Biochemist: What surface does this minibinder cover? Its target is a bacterial transferase.

Target sequence: MKKVLTYGTFDLLHHGHINLLKRAKALGDYLTVAVSTDEFNLGKGKVCTYPYEERAQILEAIRYVDKVIPESNWEQKIRDVQENDIDVFVIGDDWKGKFDFLKEYCQVVYLPRTEGISTTQIKETLSGQ

Starting binder sequence: MNFSEEFKKEFEKFFKFEEEYVKQLLKFFDDKEERKKKIRKAFNIGVKYLAKKYGYDEKEVREKYKKKYEEVMKKL

Backbone model:
């Protein structure tokens, strides 16, 4: 069984998130998603529309997602890879190269974003109405 | 202004997470001005969010925590 791990905020889910999750799942058999907590996000100046509990619950309902864990600190990635027996770490290519330190523990894959959609863009469109 | 103990505890937690973010910025970003810009944005958003959540004036909250914010900025 090939296990995949990806990280993200996953606020206001849209088809770009679904495409990422589908592609991540396709790299293996079991997809774990680490979802950022509200306190972790606020410390870096990020405020979500949905609280962590709701974002995690929504992801648990997505067919490509097998397990959800919290992202609550910057240091947990090596532990998450090791404790969940991860074979492939996947993240958006905005972070290209930044997680290469994980290559000692697993395969690292950077995926391109789906063009033309973002949570920021959705929020701005709704506020402009 | 007299801030509640609950508000002060939540702002202390915010700075704990922000200080961890500083460590990552130093690790992953070589440009000092970009690191400062990111922390300035995070502090401004944190003040705005927590002041609104507890019903306090942003300017008063910012002044209360100005010294702590300046201490964080010195680490960049």
């Amino acid at each position: 069984m090939k296990k995949v791990l990806t990280y993200g905020t996953f606020d206001l889910l849209h088809h770009g998130h679904i495409n990422l999750l589908k592609r991540a799942k396709a790299l293996g058999d079991y997809l774990t998603v680490a979802v950022s907590t509200d306190e972790f996000n606020l410390g870096k100046g990020k405020v979500c529309t949905y609280p962590y509990e709701e974002r995690a619950q929504i992801l648990e309902a997505i067919r490509y997602v097998d397990k959800v864990i919290p992202e609550s600190n910057w240091e947990q990635k090596i532990r998450d890879v090791q404790e969940n027996d991860i074979d492939v770490f996947v993240i958006g290519d905005d972070w290209k190269g930044k997680f290469d330190f994980l290559k000692e523990y697993c395969q690292v894959v950077y995926l391109p974003r789906t063009e033309g959609i973002s949570t920021t863009q959705i929020k701005e469109t709704l506020s402009g109405q | 202004m007299n801030f509640s103990e609950e508000f002060k505890k939540e702002f202390e937690k915010f700075f704990k997470f922000e200080e961890e973010y500083v460590k990552q910025l130093l690790k992953f970003f070589d440009d000092k001005e970009e690191r400062k810009k990111k922390i300035r944005k995070a502090f401004n958003i944190g003040v705005k969010y927590l002041a609104k959540k507890y019903g306090y004036d942003e300017k008063e909250v910012r002044e209360k925590y100005k010294k702590k914010y300046e201490e964080v900025m010195k680490k960049l």

Structural biologist: Its first two helices lie over a target helix carrying E39, F40, L42, G43 and K44, and the following loop with G45 and V47. The first binder helix also reaches the target's W74, E75 and K98. All the structures and binding outcomes here are predicted rather than measured.

Biochemist: The first round is I45E. True or false: binding changes very little from the starting design.

Structural biologist: False; predicted binding deteriorates. I45, on the binder's second helix, rests against the target's G45, and so does glutamate. The contacts don't explain the loss, though a charge may be unwelcome so close to the target's backbone. Isoleucine stays.

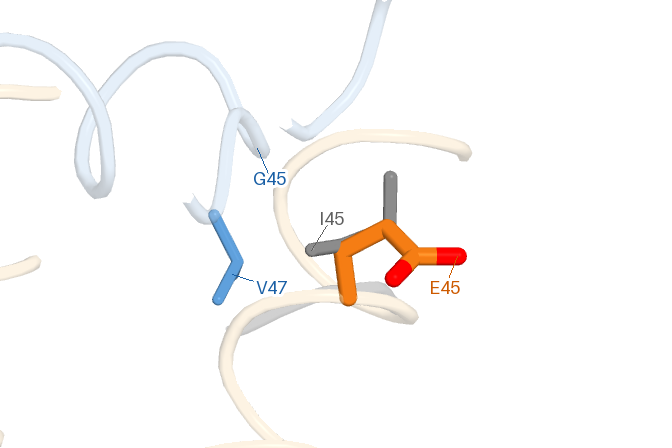
I45E, with the old side chain gray, the new one orange, and target residues G45 and V47 blue. Dashes in these pictures mark polar contacts in a single prediction; the text follows the consensus of the predictions, so the two can differ.

Biochemist: Would E18N make a stronger or weaker binder?

Structural biologist: Stronger, by prediction. E18, on the binder's first helix, only grazes the target's G43. The shorter, neutral asparagine settles against that glycine and hydrogen-bonds to its backbone. Glycine leaves its backbone accessible, which probably suits a small amide. This becomes the best design so far, and each round builds on whichever design holds that place.

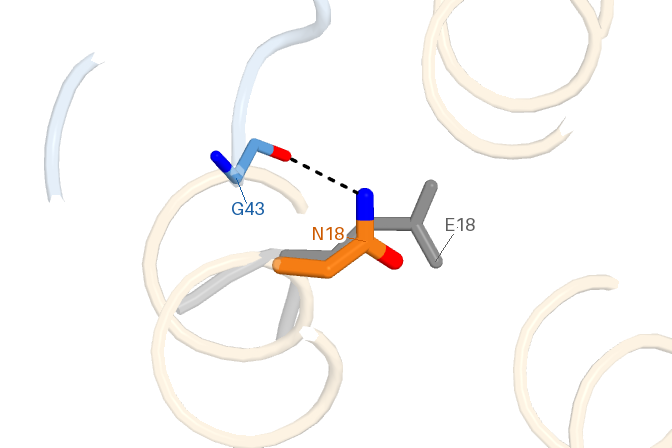
E18N beside the target's G43.

Biochemist: Explain what Y49W does to binding.

Structural biologist: It impairs modelled binding, so tyrosine stays. Either ring at this second-helix position lies against the target's L42 and V47. With the partners unchanged, I can only suggest that the larger indole fits them less comfortably.

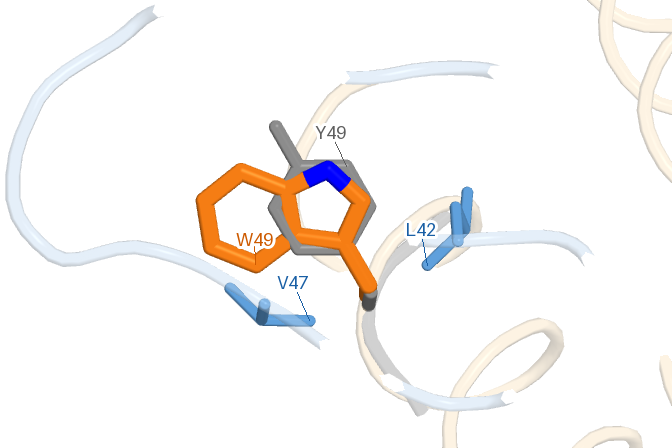
Y49W with target residues L42 and V47.

Biochemist: Summarise the consequence of F14I.

Structural biologist: Greatly reduced binding is predicted. F14, on the binder's first helix, covers the target's L42 and G43, whereas isoleucine touches E39 and L42. The binder's L50 also loses the target's L42, although its F28 gains a backbone hydrogen bond to the target's K98. A flat ring probably covers the glycine in a way a branched chain cannot. Phenylalanine is retained.

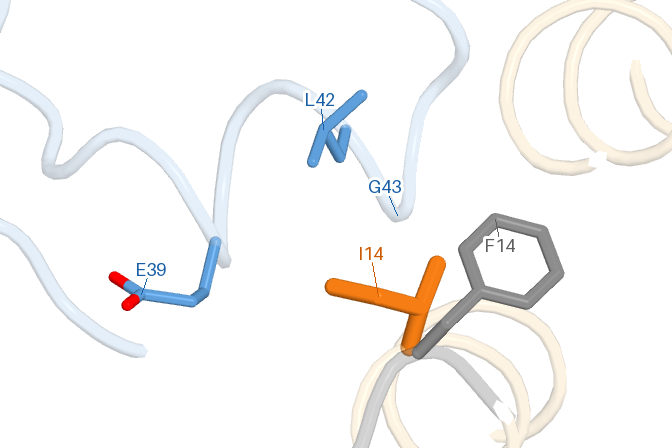
F14I with target residues E39, L42 and G43.

Biochemist: True or false: against the best design so far, I45Q changes binding very little.

Structural biologist: True, as computed, and the mutation is not kept. Glutamine meets the target's G45 just as isoleucine does. Since it resembles glutamate without the charge, this supports the idea that charge is the trouble with I45E.

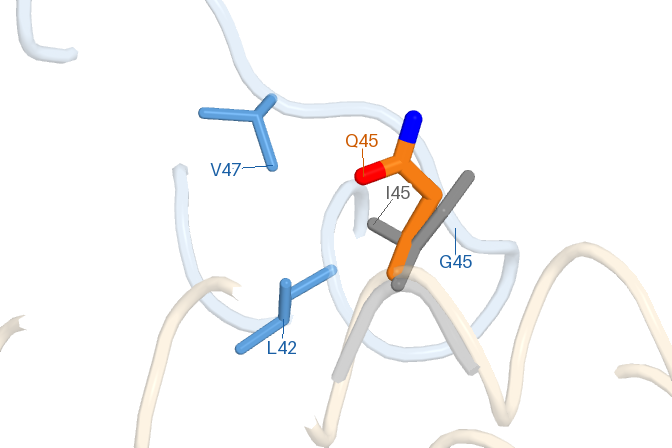
I45Q near the target's L42, G45 and V47.

Biochemist: Would you call N18L stronger or weaker?

Structural biologist: Much weaker in the prediction, so asparagine stays. The variant cannot be placed reliably on the target, leaving its contacts unknown. Leucine's side chain cannot supply the hydrogen bond to the backbone of the target's G43, which is a plausible cause.

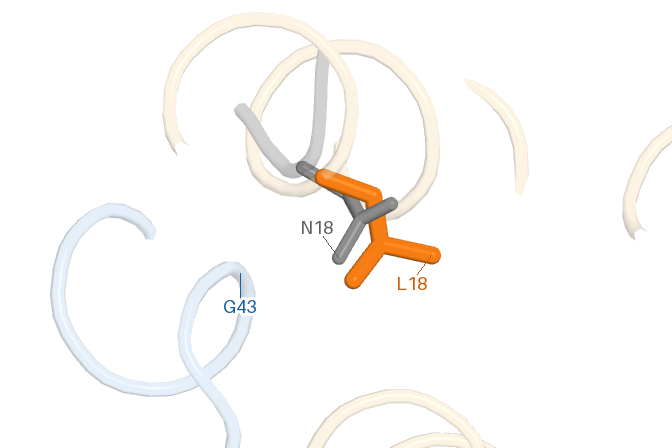
N18L laid onto the earlier design's pose, beside the target's G43.

Biochemist: What does E20L do to binding?

Structural biologist: It leaves predicted binding about the same and is set aside. E20, on the binder's first helix, skims the target's W74, while leucine leans on N73. The binder's F17 gains contact with the target's S72, but its Y21 loses the target's W74 and its Q24 loses a hydrogen bond to the target's E75. The gains and losses may cancel.

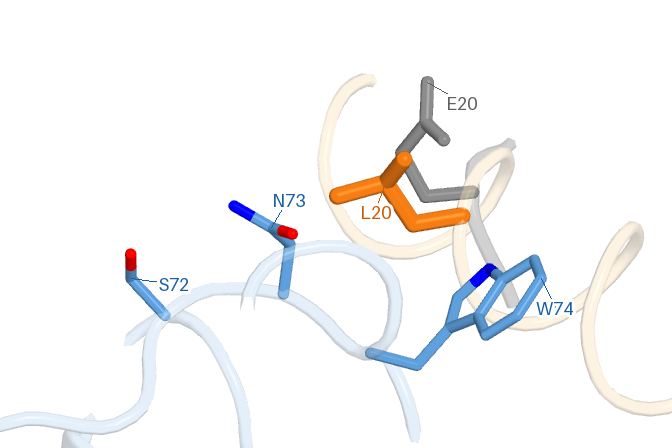
E20L with target residues S72, N73 and W74.

Biochemist: How would you sum up Y21F?

Structural biologist: Reduced binding in the model, so tyrosine remains. Both rings reach from the binder's first helix to the target's K44 and W74. The hydroxyl seems to matter, perhaps by suiting the polar surroundings of the lysine, but no specific contact accounts for it.

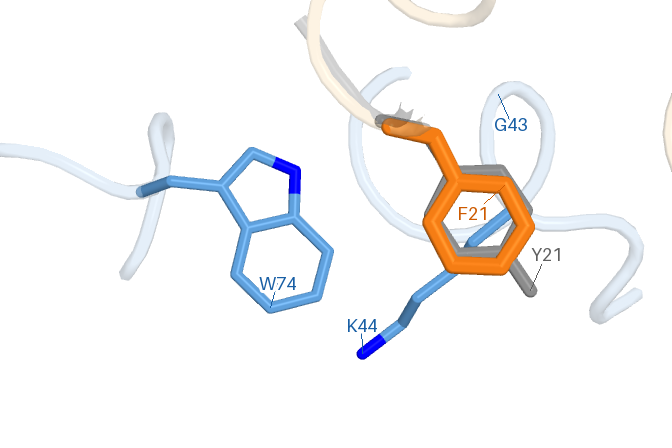
Y21F with target residues G43, K44 and W74.

Biochemist: True or false: I45Y makes little difference.

Structural biologist: False; predicted binding deteriorates sharply, and the mutation is dropped. Isoleucine sits against the target's G45, but the tyrosine variant has no trustworthy bound arrangement. A large ring may simply lack room beside that loop.

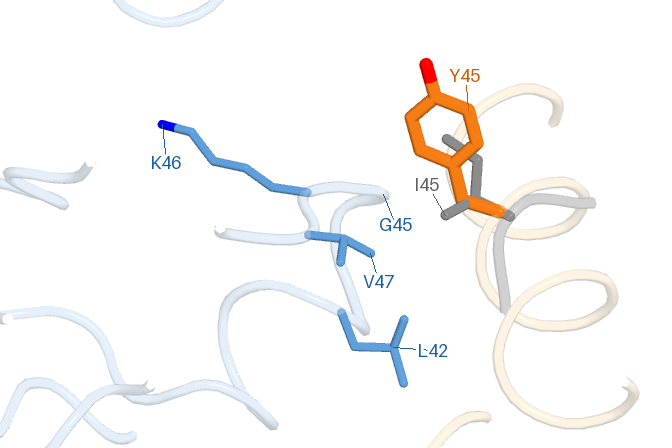
I45Y near the target's L42, G45, K46 and V47.

Biochemist: This round combines F17Q+Q24M+F28M+G46A. Stronger or weaker?

Structural biologist: Stronger, as modelled. On the binder's first helix, Q17 keeps phenylalanine's contacts with the target's E39 and F40 and adds a hydrogen bond to the backbone of S72. Binder M24 stays on the target's W74 but gives up glutamine's hydrogen bond to E75. Where binder F28 hardly reaches the target's K98, methionine lies against K98 and F99, with a backbone hydrogen bond to K98. On the second helix, A46 brings a methyl group against the target's L42, which glycine only brushes.

Flexible methionines and a filled gap plausibly improve the fit, but no single mutation can take the credit. All four are carried forward with E18N.

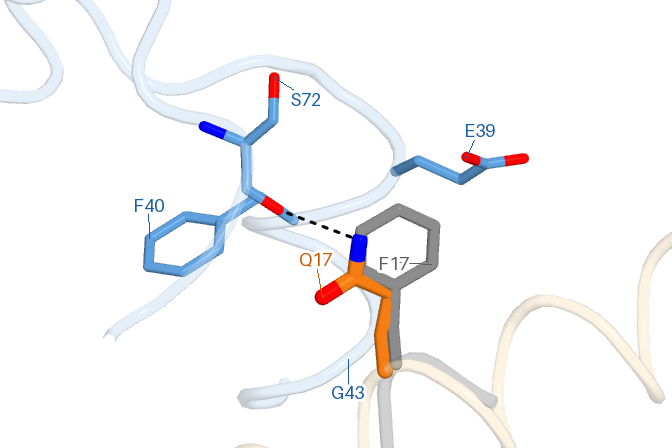
F17Q with target residues E39, F40, G43 and S72.

Biochemist: Explain the effect of E20G.

Structural biologist: It enhances predicted binding and joins the best design so far. The binder's E20 now sits near the target's E75, another negative charge, whereas glycine only skims W74. Relief of repulsion is a likely contributor. Leucine also removes the charge without a gain, albeit in an earlier design, so size or context may matter too.

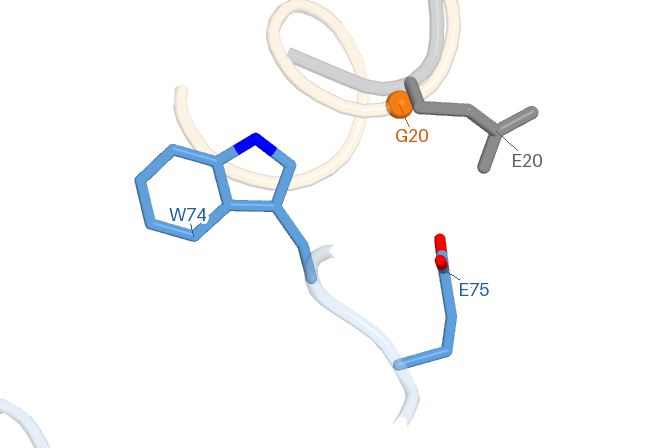
E20G beside the target's W74 and E75.

Biochemist: Summarise G20S+M28I+Y49V+K67D.

Structural biologist: Much reduced binding is expected, and none is kept. Binder S20 adds hydrogen bonds to the target's E75 and the backbone of W74. However, I28 retains only packing against the target's K98, losing F99 and the hydrogen bond, and V49 keeps the target's L42 but loses V47. Position 67, on the binder's third helix, makes no lasting contact either way. Lost packing may outweigh the new bonds, though the effects cannot be separated.

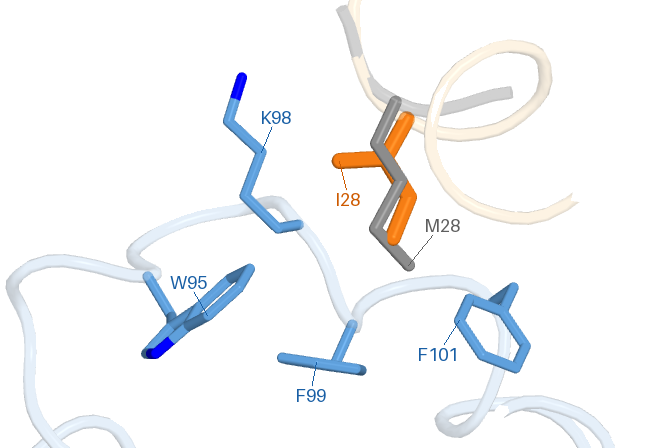
M28I with target residues W95, K98, F99 and F101.

Biochemist: True or false: Y49F changes binding very little.

Structural biologist: True, according to the prediction. Phenylalanine covers the target's L42 and V47 as tyrosine does, suggesting that the ring does the work here and the hydroxyl is dispensable, unlike at binder position 21. With no gain, tyrosine stays.

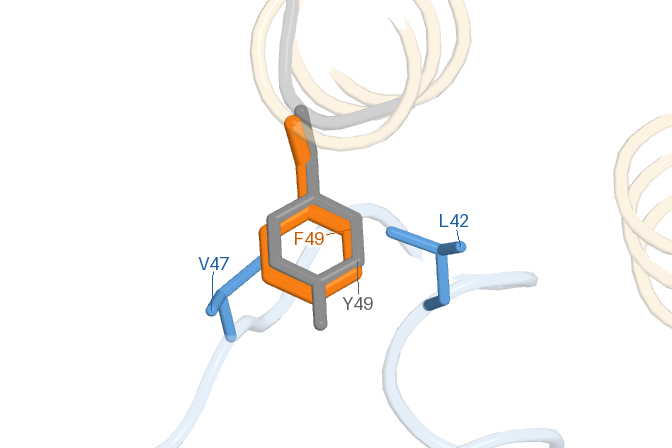
Y49F with target residues L42 and V47.

Biochemist: Would I45A be stronger or weaker?

Structural biologist: Neither; computed binding is comparable, and isoleucine is retained. Alanine still touches the target's G45, so a methyl group appears sufficient here.

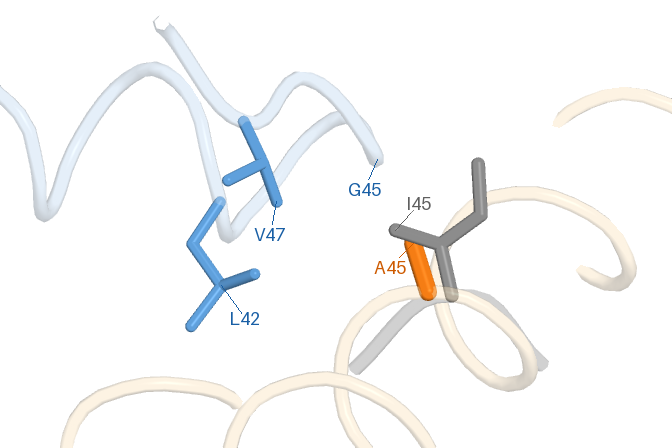
I45A near the target's L42, G45 and V47.

Biochemist: What does Y21Q+M24V+K27L+A42N do?

Structural biologist: It severely impairs predicted binding and is discarded. Beforehand, binder Y21 and M24 meet the target's W74, binder Y21 and A42 meet the target's K44, and binder K27 has no consistent partner. The variant's placement is too uncertain to describe new contacts. Disturbed packing around that tryptophan and lysine is a reasonable guess, without singling out any mutation.

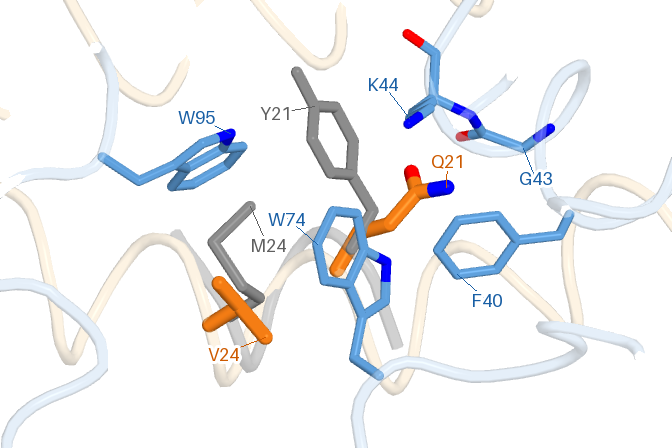
Y21Q+M24V laid onto the earlier design's pose, with target residues F40, G43, K44, W74 and W95.

Biochemist: Sum up Q17L+E19K+M24Q+M28R.

Structural biologist: Reduced binding is predicted, so these first-helix mutations are left out. L17 keeps the target's E39 and F40, trading the S72 hydrogen bond for contact with N73 and a backbone hydrogen bond to W74. Position 19 has no stable partner before or after, and Q24 still meets the target's W74. R28 moves from the target's K98 and F99 to W95, and the binder's F29 loses K98 too. Repulsion between arginine and that lysine could contribute, but this round doesn't isolate it.

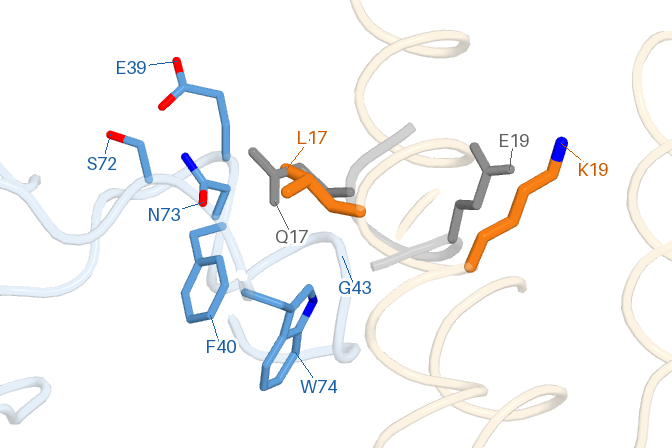
Q17L+E19K with target residues E39, F40, G43, S72, N73 and W74.

Biochemist: True or false: Q17T+M24I+A42T+I45A leaves binding much as it is.

Structural biologist: False; modelled binding falls steeply, and the set is rejected. Binder T17 touches the target's F40 and G43, losing E39 and the S72 hydrogen bond. I24 and A45 keep their target partners, W74 and G45, while binder T42 touches the target's G45 as well as K44. The binder's M28 loses the target's F99. Since I45A alone is tolerated, suspicion falls on the three beta-branched replacements, which tend to suit helices poorly.

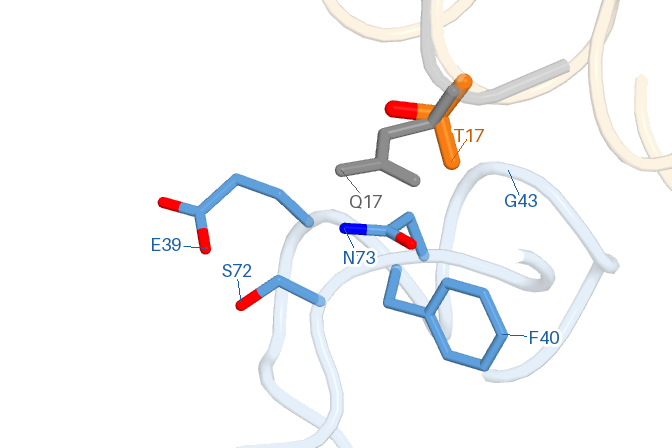
Q17T with target residues E39, F40, G43, S72 and N73.

Biochemist: Which design comes out best overall?

Structural biologist: The one carrying F17Q+E18N+E20G+Q24M+F28M+G46A. It is predicted to bind far better than the start, with a confidently modelled interface.

Its sequence is: MNFSEEFKKEFEKFFKQNEGYVKMLLKMFDDKEERKKKIRKAFNIAVKYLAKKYGYDEKEVREKYKKKYEEVMKKL

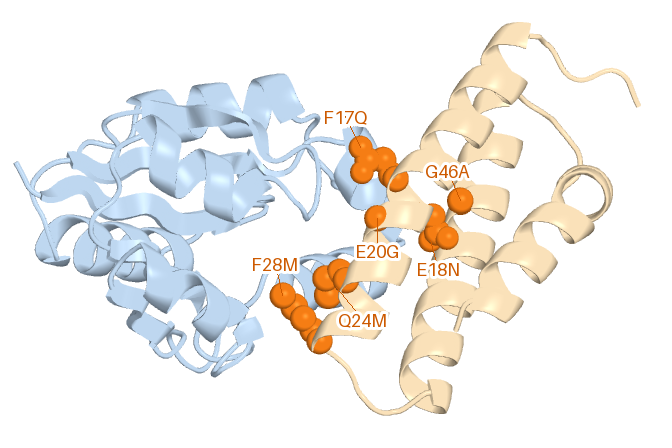
The final complex, with the target pale blue, the binder pale orange, and side chains that differ from the start as orange spheres.

Biochemist: So what does this target want from a binder?

Structural biologist: The predictions favor nonpolar cover for the target's L42, supplied by binder F14, A46, Y49 and L50, with phenylalanine preferred to isoleucine at 14 and either tyrosine or phenylalanine at 49. They favor neutral amides that reach the target's backbone: binder N18 to G43, and binder Q17 to S72. Tyrosine at binder position 21 spans the target's K44 and W74, flanked by the binder's small A42 and flexible M24, while binder M28 reaches the target's K98 and F99. Support for the choices at 17, 24, 28, 42 and 46 comes only from combined mutations.

On the binder, they favor glycine over glutamate at 20, and tolerate isoleucine, glutamine or alanine at 45. They disfavor glutamate or tyrosine at 45, tryptophan at 49, leucine at 18, and removing the hydroxyl at 21.